# Fitting an antibody to a WYL domain-containing protein

The surface this antibody Fv covers belongs to a WYL domain-containing protein from Alphaproteobacteria. It takes in the target's N-terminal helix, several strands and the glycine-containing loops beside them. All structures and effects here come from computer prediction, and none has been confirmed by experiment.

Target: MLTTITNAIATQSRLSISYDPGMRIIEPHAIGYSKDGNILIRAYQTEGVSASGEHENWKLFRLDRLIVANDNGQHFDGPRPDYKKGDKAMKGGIIAEL

Starting design: VH: QVQLQESGAGLVKPSETLSLTCGVAGGSISGYHWSWIRQPPGKGLEWIGEINDDGITFYNPSLKSRVTISVDTSKSQFSLKLSSVTAADTAVYYCARVASEGGHGPKMDYWGQGTLVTVSS VL: DIQMTQSPSILSASVGDRVTITCRASQSLFGLLAWYQQKPGKAPTLVIYDASNLQSGVPSRFSGTESGTEFTLTISSLQPDDFATYYCQQAFSRLSTFGQGTKLEIK

Computed backbone of the complex, before any changes:
Amino acid sequence: MLTTITNAIATQSRLSISYDPGMRIIEPHAIGYSKDGNILIRAYQTEGVSASGEHENWKLFRLDRLIVANDNGQHFDGPRPDYKKGDKAMKGGIIAEL
Amino acid sequence: QVQLQESGAGLVKPSETLSLTCGVAGGSISGYHWSWIRQPPGKGLEWIGEINDDGITFYNPSLKSRVTISVDTSKSQFSLKLSSVTAADTAVYYCARVASEGGHGPKMDYWGQGTLVTVSS
Amino acid sequence: DIQMTQSPSILSASVGDRVTITCRASQSLFGLLAWYQQKPGKAPTLVIYDASNLQSGVPSRFSGTESGTEFTLTISSLQPDDFATYYCQQAFSRLSTFGQGTKLEIK
């Protein structure tokens, strides 16, 4: 799972993920540890379900709640607007980022 | 080549504070996490905690009330204080570098040689 | 707290044997597990990171696998240099945990 996400960040690849309440298409931008030591993924969601009703927006996912992640061969052109390196949610250390 | 070396008193009296320093040579302290691990004689490894170069700490819950880890980037050092020690704190103490850059998870890729600290009257 | 249980505690084997050491986690680690080798009187050295990635300089006879919450370290053909104690370490949480160790002894 980790390698799939870190490769997708490095190659700017979209992922199909299963994350409650269902399937989503995301553009992963960073993965790292929160201040509490949990692994988080910063991604822009382009398609799919949303518990909040925001079907296309920035999301912060927990790795331990992510069931499936597949690289579907789609790519994105680079960081979305308003993306910044050194994600403030990832004070416990960044594993990979754009 | 990065090298880590533990230093500090090898004998500590019960109820006092164990204090160790790890010197980092041959590399930058920035961009890594820095960890303390201990091993009682004849027993397994116990993770104590770690600190990043911004001073954010993570501690073993069983030791958290007694542990302080700090970093001094200007001296390329990080330190361990363990308060209110007992004989159960007698162990070899190791410092280690924790690396996660390059898209892999954390790994302890460089270790100090270890220093024995004995807690005795 | 993530609990790590290694088995066996002691493994006796001969040079040339294929051996497997197991580490079981109390929850999914998503591949975030490392293996360390420790010889008597020496500091541990990294063998495997991210469950299956061989650290630079480690012989190719070492390999790691993950299946659910079970992780294995395999040595395909034991050499004299491989008799040591092996520890797994979960790296999924920043609050890390070691297994209790497996001592690999000469038969």

Residues are numbered sequentially along each chain. Each design is compared with the working design, meaning the best one so far.

## Heavy-chain CDR2 and light-chain CDR3

Problem: Heavy-chain Phe58 rests against target Lys35, Gly37 and Gly92. Does F58L hurt binding?

Solution: Yes, it is predicted to hurt. The variant has no reliable placement on the target, so its contacts cannot tell us why. A flat ring may suit these glycines better than a branched side chain.

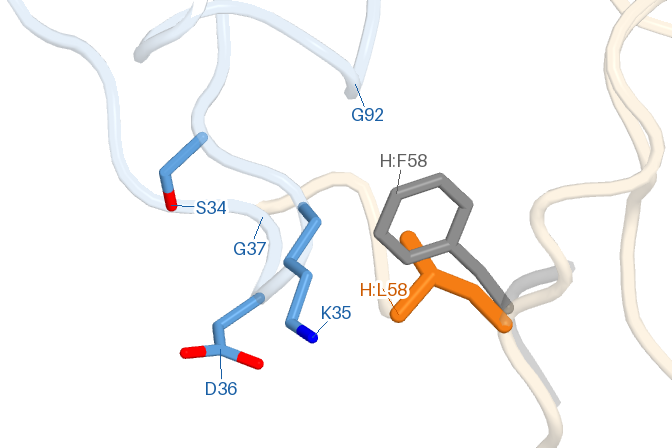
Heavy-chain F58L, old side chain gray and new orange, with target Lys35, Gly37 and Gly92 in blue. In every panel, a dashed line is a polar contact in that particular model; the discussion ignores those that don't recur across predictions.

Problem: Light-chain Arg94 lies against target Tyr33 and Gly37 and hydrogen-bonds to the backbones of Gly37 and Gly92. Can I order R94I without worrying about losing binding?

Solution: No, predicted binding drops, and the binding mode is uncertain. Isoleucine's side chain cannot donate hydrogen bonds, which may matter here.

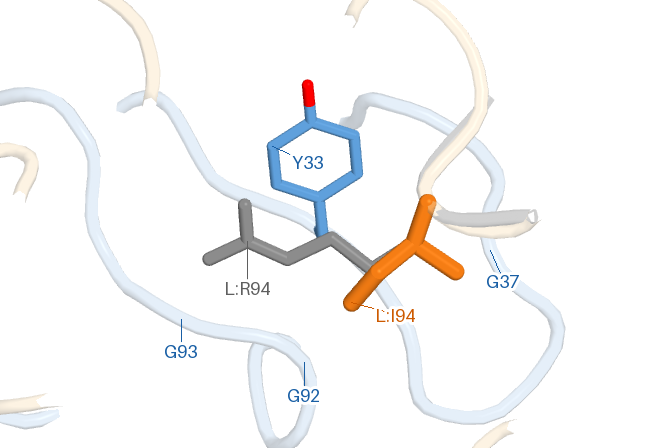
Light-chain R94I with target Tyr33, Gly37 and Gly92.

## Heavy-chain CDR1

Problem: Heavy-chain His33 only grazes target Gly92 and Gly93. Is H33W positive, negative or null for affinity?

Solution: Positive, the prediction says, and H33W joins the working design. Tryptophan settles against both glycines, whose exposed backbone probably suits a broad ring. The gain comes despite lost hydrogen bonds from heavy-chain Asn52 to target Lys91 and from light-chain Arg94 to target Gly92.

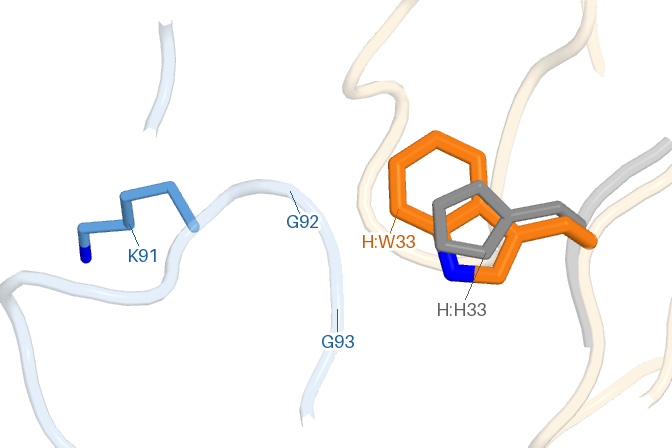
Heavy-chain H33W with target Lys91, Gly92 and Gly93.

Problem: Heavy-chain Trp33 now covers those target glycines. Does W33Q retain, exceed or fall short of the working design's binding?

Solution: It is predicted to fall short, with no dependable bound structure. Flexible, polar glutamine presumably cannot replace the ring's flat face.

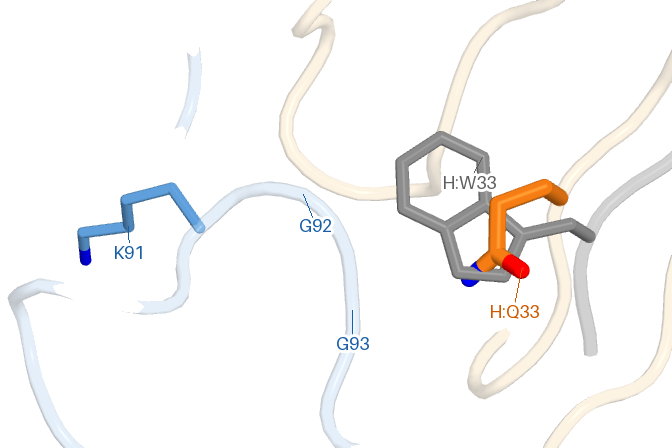
Heavy-chain W33Q with target Lys91, Gly92 and Gly93.

## Heavy-chain CDR3 and CDR2

Problem: Heavy-chain Gly103, in CDR3, shares a backbone hydrogen bond with target Ile95. Is G103D favourable or unfavourable for binding?

Solution: Unfavourable, as modelled. The complex is too uncertain to interpret, but pairing with this target strand may require glycine's small size or flexibility.

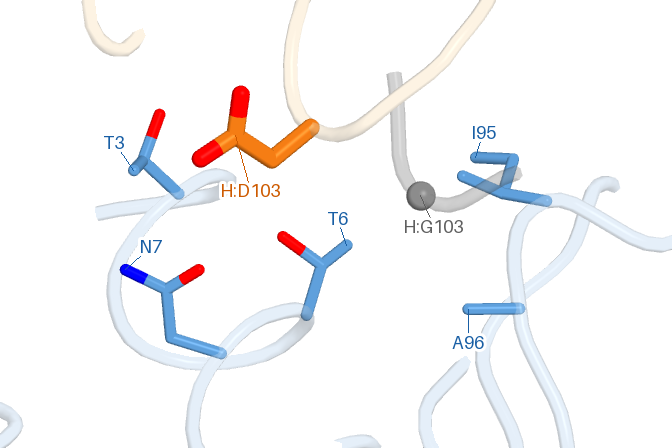
Heavy-chain G103D with target Thr6, Ile95 and Ala96.

Problem: Next door, heavy-chain Gly102 makes no consistent contact with the target. Does G102W hurt binding?

Solution: No, it is predicted to help greatly, and the substitution is carried forward. Tryptophan meets Thr6, Ile9 and Ala10 on the target's helix and Ala96 on its strand, and hydrogen-bonds to the backbone of target Glu97. Light-chain Arg94 also regains its bond to target Gly92. Burying a large ring across helix and strand likely explains the gain.

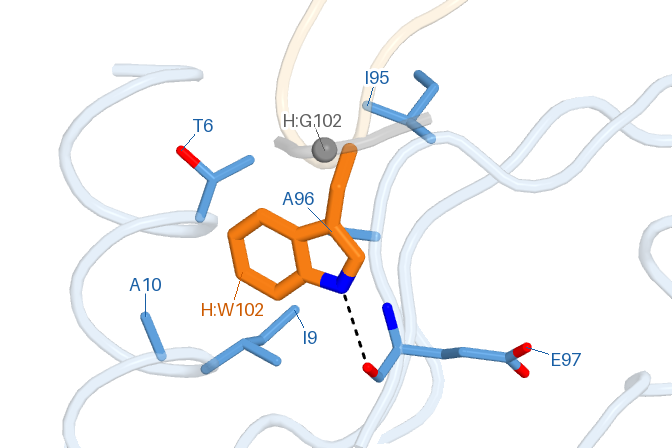
Heavy-chain G102W with target Thr6, Ile9, Ala10, Ala96 and Glu97.

Problem: In CDR2, heavy-chain Phe58 now contacts target Lys35, Asp36, Gly37 and Gly92. Can I order F58V without risking binding?

Solution: No, expect a steep drop. Valine just brushes target Lys35. Light-chain Phe92 also loses its packing against target Leu63 and Asp64, as does light-chain Arg94 against target Gly37. With leucine also faring worse, the ring seems to help seat the antibody.

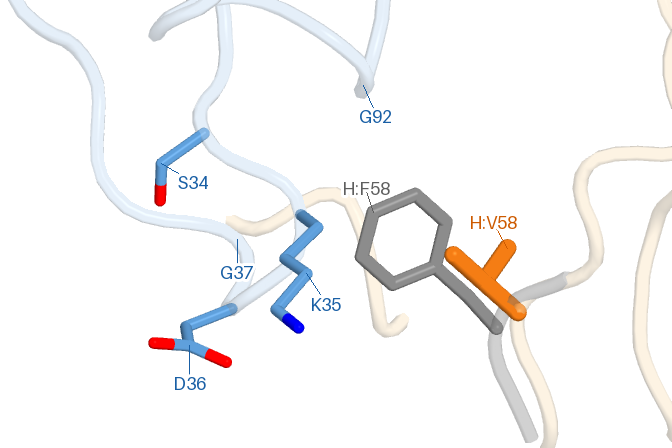
Heavy-chain F58V with target Lys35, Asp36, Gly37 and Gly92.

## Around the target's N-terminal helix

Problem: Light-chain Phe30, in CDR1, touches target Met1, Leu63 and Asp64. How does F30W rate for affinity: positive, negative or null?

Solution: Positive, by prediction, so it enters the working design. Tryptophan keeps target Met1 and Leu63, trades Asp64 for Ile5, Leu66 and Val68, and adds a backbone-to-backbone hydrogen bond with Leu2. The larger ring appears to fill this hydrophobic patch more completely.

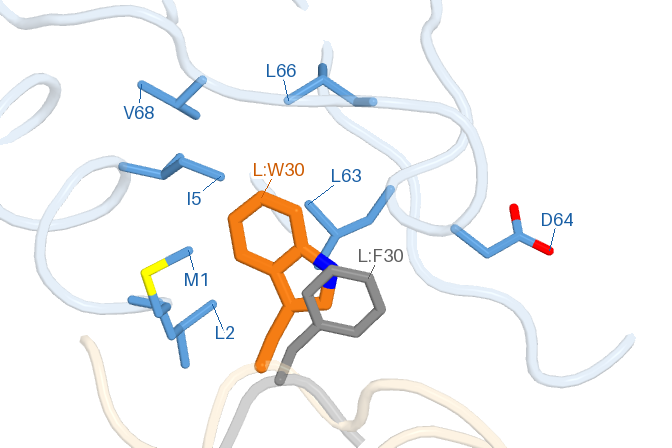
Light-chain F30W with target Met1, Ile5, Leu63, Leu66 and Val68.

Problem: Light-chain Trp30 now spans that patch. Does W30L match, exceed or fall short of the working design's binding?

Solution: Its computed binding falls far short. Leucine holds on to target Leu63 alone, suggesting that hydrophobicity without reach is not enough.

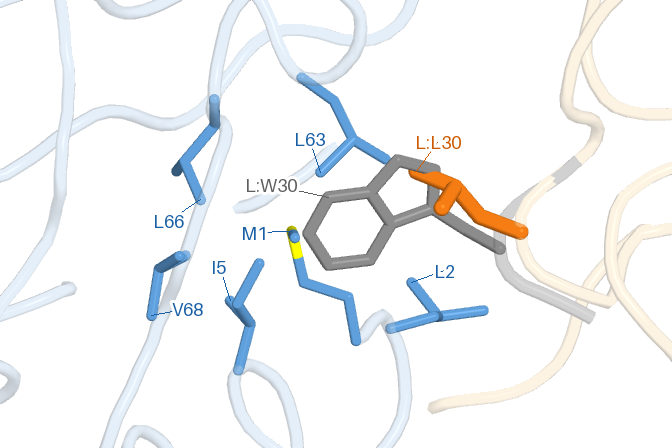
Light-chain W30L with target Met1, Ile5 and Leu63.

Problem: Heavy-chain His104, in CDR3, makes faint contact with target Ile95. Is H104W favourable or unfavourable?

Solution: Strongly unfavourable for predicted binding. The new ring reaches target Leu2, Thr6 and Ile95, but heavy-chain Trp102 loses target Thr6, Ile9 and Ala10. The tryptophans probably compete for the helix, so new contacts displace more valuable ones.

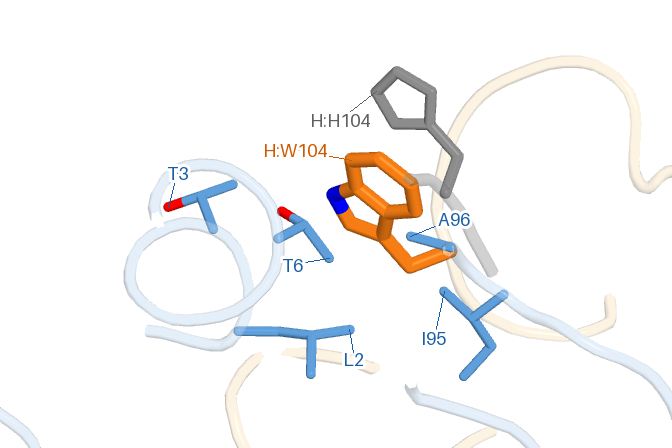
Heavy-chain H104W with target Leu2, Thr6 and Ile95.

## Light-chain CDR3 and CDR1

Problem: Light-chain Ser93, in CDR3, skims target Tyr33 and Gly37. Does S93V hurt binding?

Solution: No, predicted binding is essentially unchanged. Valine makes only glancing contact with those residues and target Asn38, while light-chain Trp30 loses target Val68. The branched side chain seems to add little, and serine stays.

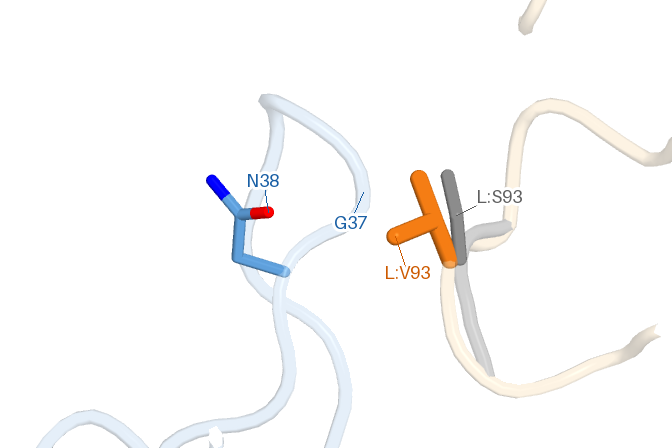
Light-chain S93V with target Gly37 and Asn38.

Problem: At the same lightly engaged light-chain serine, can I order S93R without worrying about binding?

Solution: No, binding is expected to fall sharply, and no trustworthy complex emerges. A site that accepts serine and valine may be unable to accommodate arginine's length or charge.

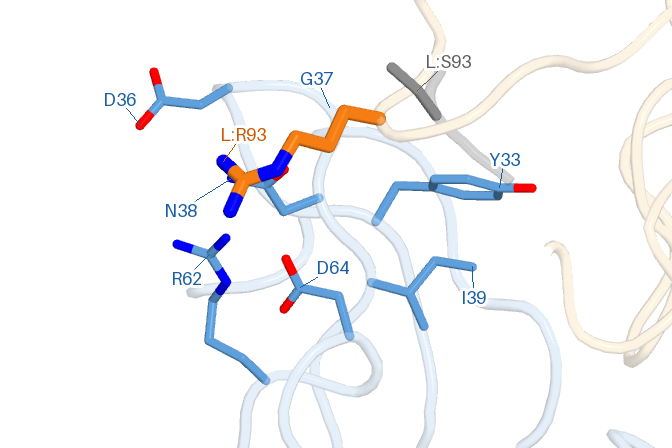
Light-chain S93R laid onto the working design's pose, with target Asn38, Ile39, Arg62 and Asp64.

Problem: Light-chain Trp30 lies against target Met1, Ile5, Leu63, Leu66 and Val68. Is W30Y positive, negative or null for affinity?

Solution: Negative, according to the prediction. Tyrosine touches target Met1, Leu63 and Asp64, just as phenylalanine does. A single ring apparently cannot cover the whole patch.

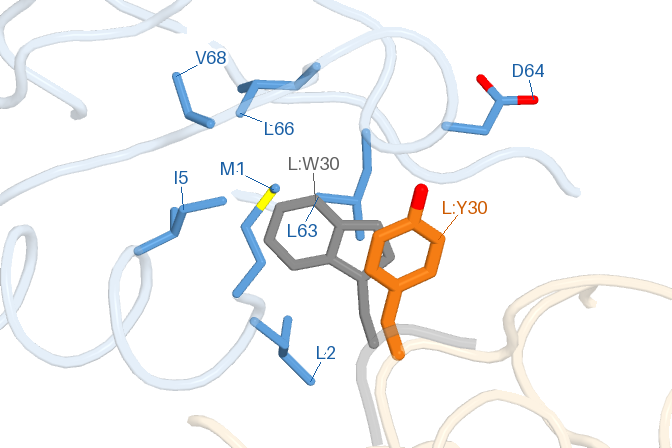
Light-chain W30Y with target Met1, Ile5, Leu63 and Asp64.

Problem: Light-chain Arg94 engages target Tyr33, Gly37 and Gly92. Does R94S retain, exceed or fall short of the working design's binding?

Solution: It falls far short in the prediction, leaving no clear binding geometry. Neither serine nor isoleucine replaces arginine, which suggests a need for its long stem and hydrogen-bonding tip.

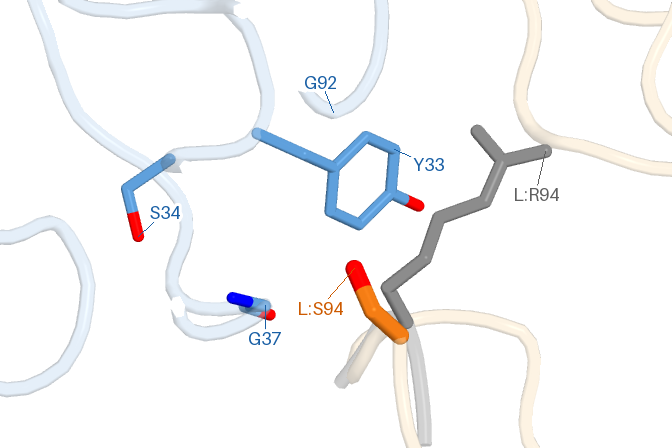
Light-chain R94S laid onto the working design's pose, with target Tyr33, Gly37 and Gly92.

Problem: Besides covering the hydrophobic patch, light-chain Trp30 bonds to the backbone of target Leu2. Is W30V favourable or unfavourable?

Solution: Very unfavourable for modelled binding. Valine rests only against target Leu2 and, like leucine, is probably too small to span the patch.

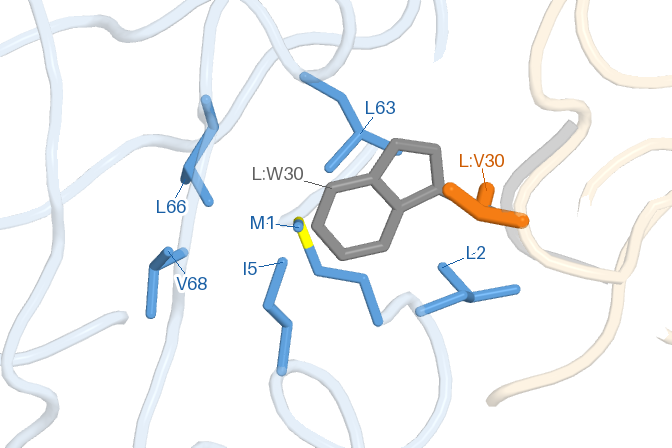
Light-chain W30V with target Leu2, Ile5 and Leu63.

## Heavy-chain loops near target Ile95 and Lys91

Problem: Heavy-chain Glu101, in CDR3, scarcely reaches target Ile95. Does E101Y hurt binding?

Solution: No, computed binding is about the same, and glutamate stays. Tyrosine is equally detached, which likely explains why exchanging a charge for a ring matters so little.

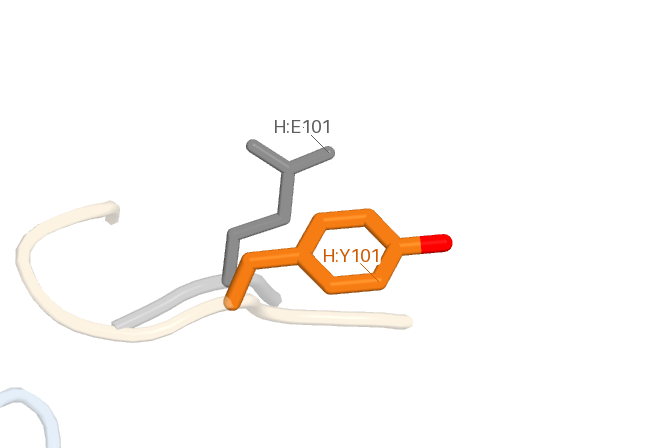
Heavy-chain E101Y, with no target residue close enough to be drawn.

Problem: Heavy-chain Asn52, in CDR2, now only brushes target Lys91. Can I order N52L without losing binding?

Solution: Yes, binding is expected to hold steady. Leucine also just grazes target Lys91, and heavy-chain Ile56 gains contact with that lysine to no evident benefit. The working design keeps asparagine.

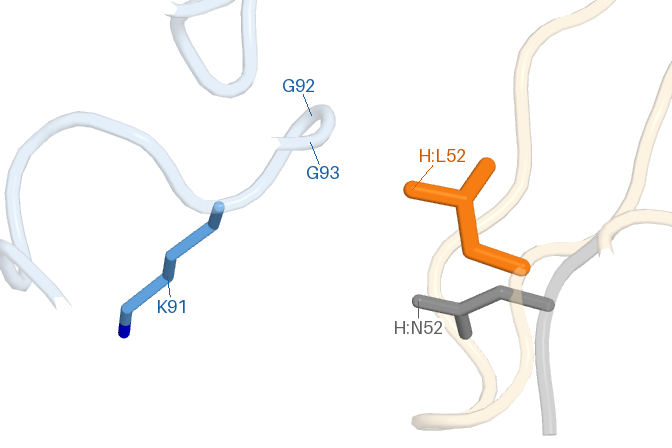
Heavy-chain N52L with target Lys91, Gly92 and Gly93.

## The whole interface

The best design combines heavy-chain H33W and G102W with light-chain F30W. It has a confidently modelled interface and is predicted to bind far better than the start.

Final design: VH: QVQLQESGAGLVKPSETLSLTCGVAGGSISGYWWSWIRQPPGKGLEWIGEINDDGITFYNPSLKSRVTISVDTSKSQFSLKLSSVTAADTAVYYCARVASEWGHGPKMDYWGQGTLVTVSS VL: DIQMTQSPSILSASVGDRVTITCRASQSLWGLLAWYQQKPGKAPTLVIYDASNLQSGVPSRFSGTESGTEFTLTISSLQPDDFATYYCQQAFSRLSTFGQGTKLEIK

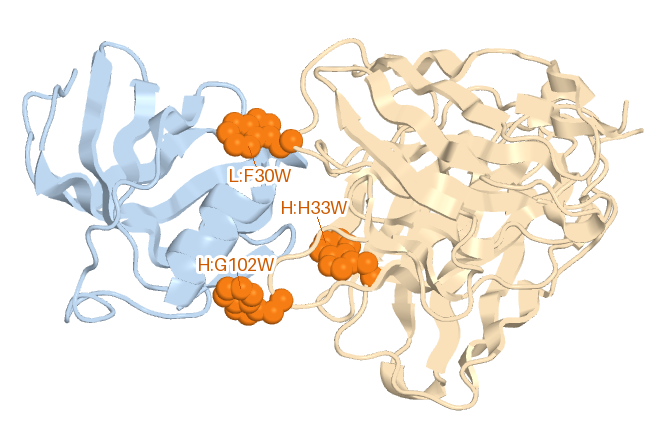
The final complex, target pale blue and binder pale orange, with side chains that differ from the start as orange spheres.

The predictions favor tryptophan at three sites: heavy-chain 102 across the target's helix and C-terminal strand, light-chain 30 on the hydrophobic patch, and heavy-chain 33 against target Gly92. They also favor the aromatic ring of heavy-chain Phe58, the reach and hydrogen bonding of light-chain Arg94, and compact heavy-chain Gly103 for backbone pairing. Heavy-chain Pro106 and light-chain Leu32, Ala91 and Phe92 also contact the target, though no substitution tests them.

Predicted binding tolerates heavy-chain E101Y and N52L and light-chain S93V without gaining from them. The changes to avoid are smaller side chains at the aromatic anchors or light-chain 94, aspartate at heavy-chain 103, arginine at light-chain 93 and tryptophan at heavy-chain 104. On this target, the predictions reward a large ring where it covers open surface and leaves neighbouring anchors in place.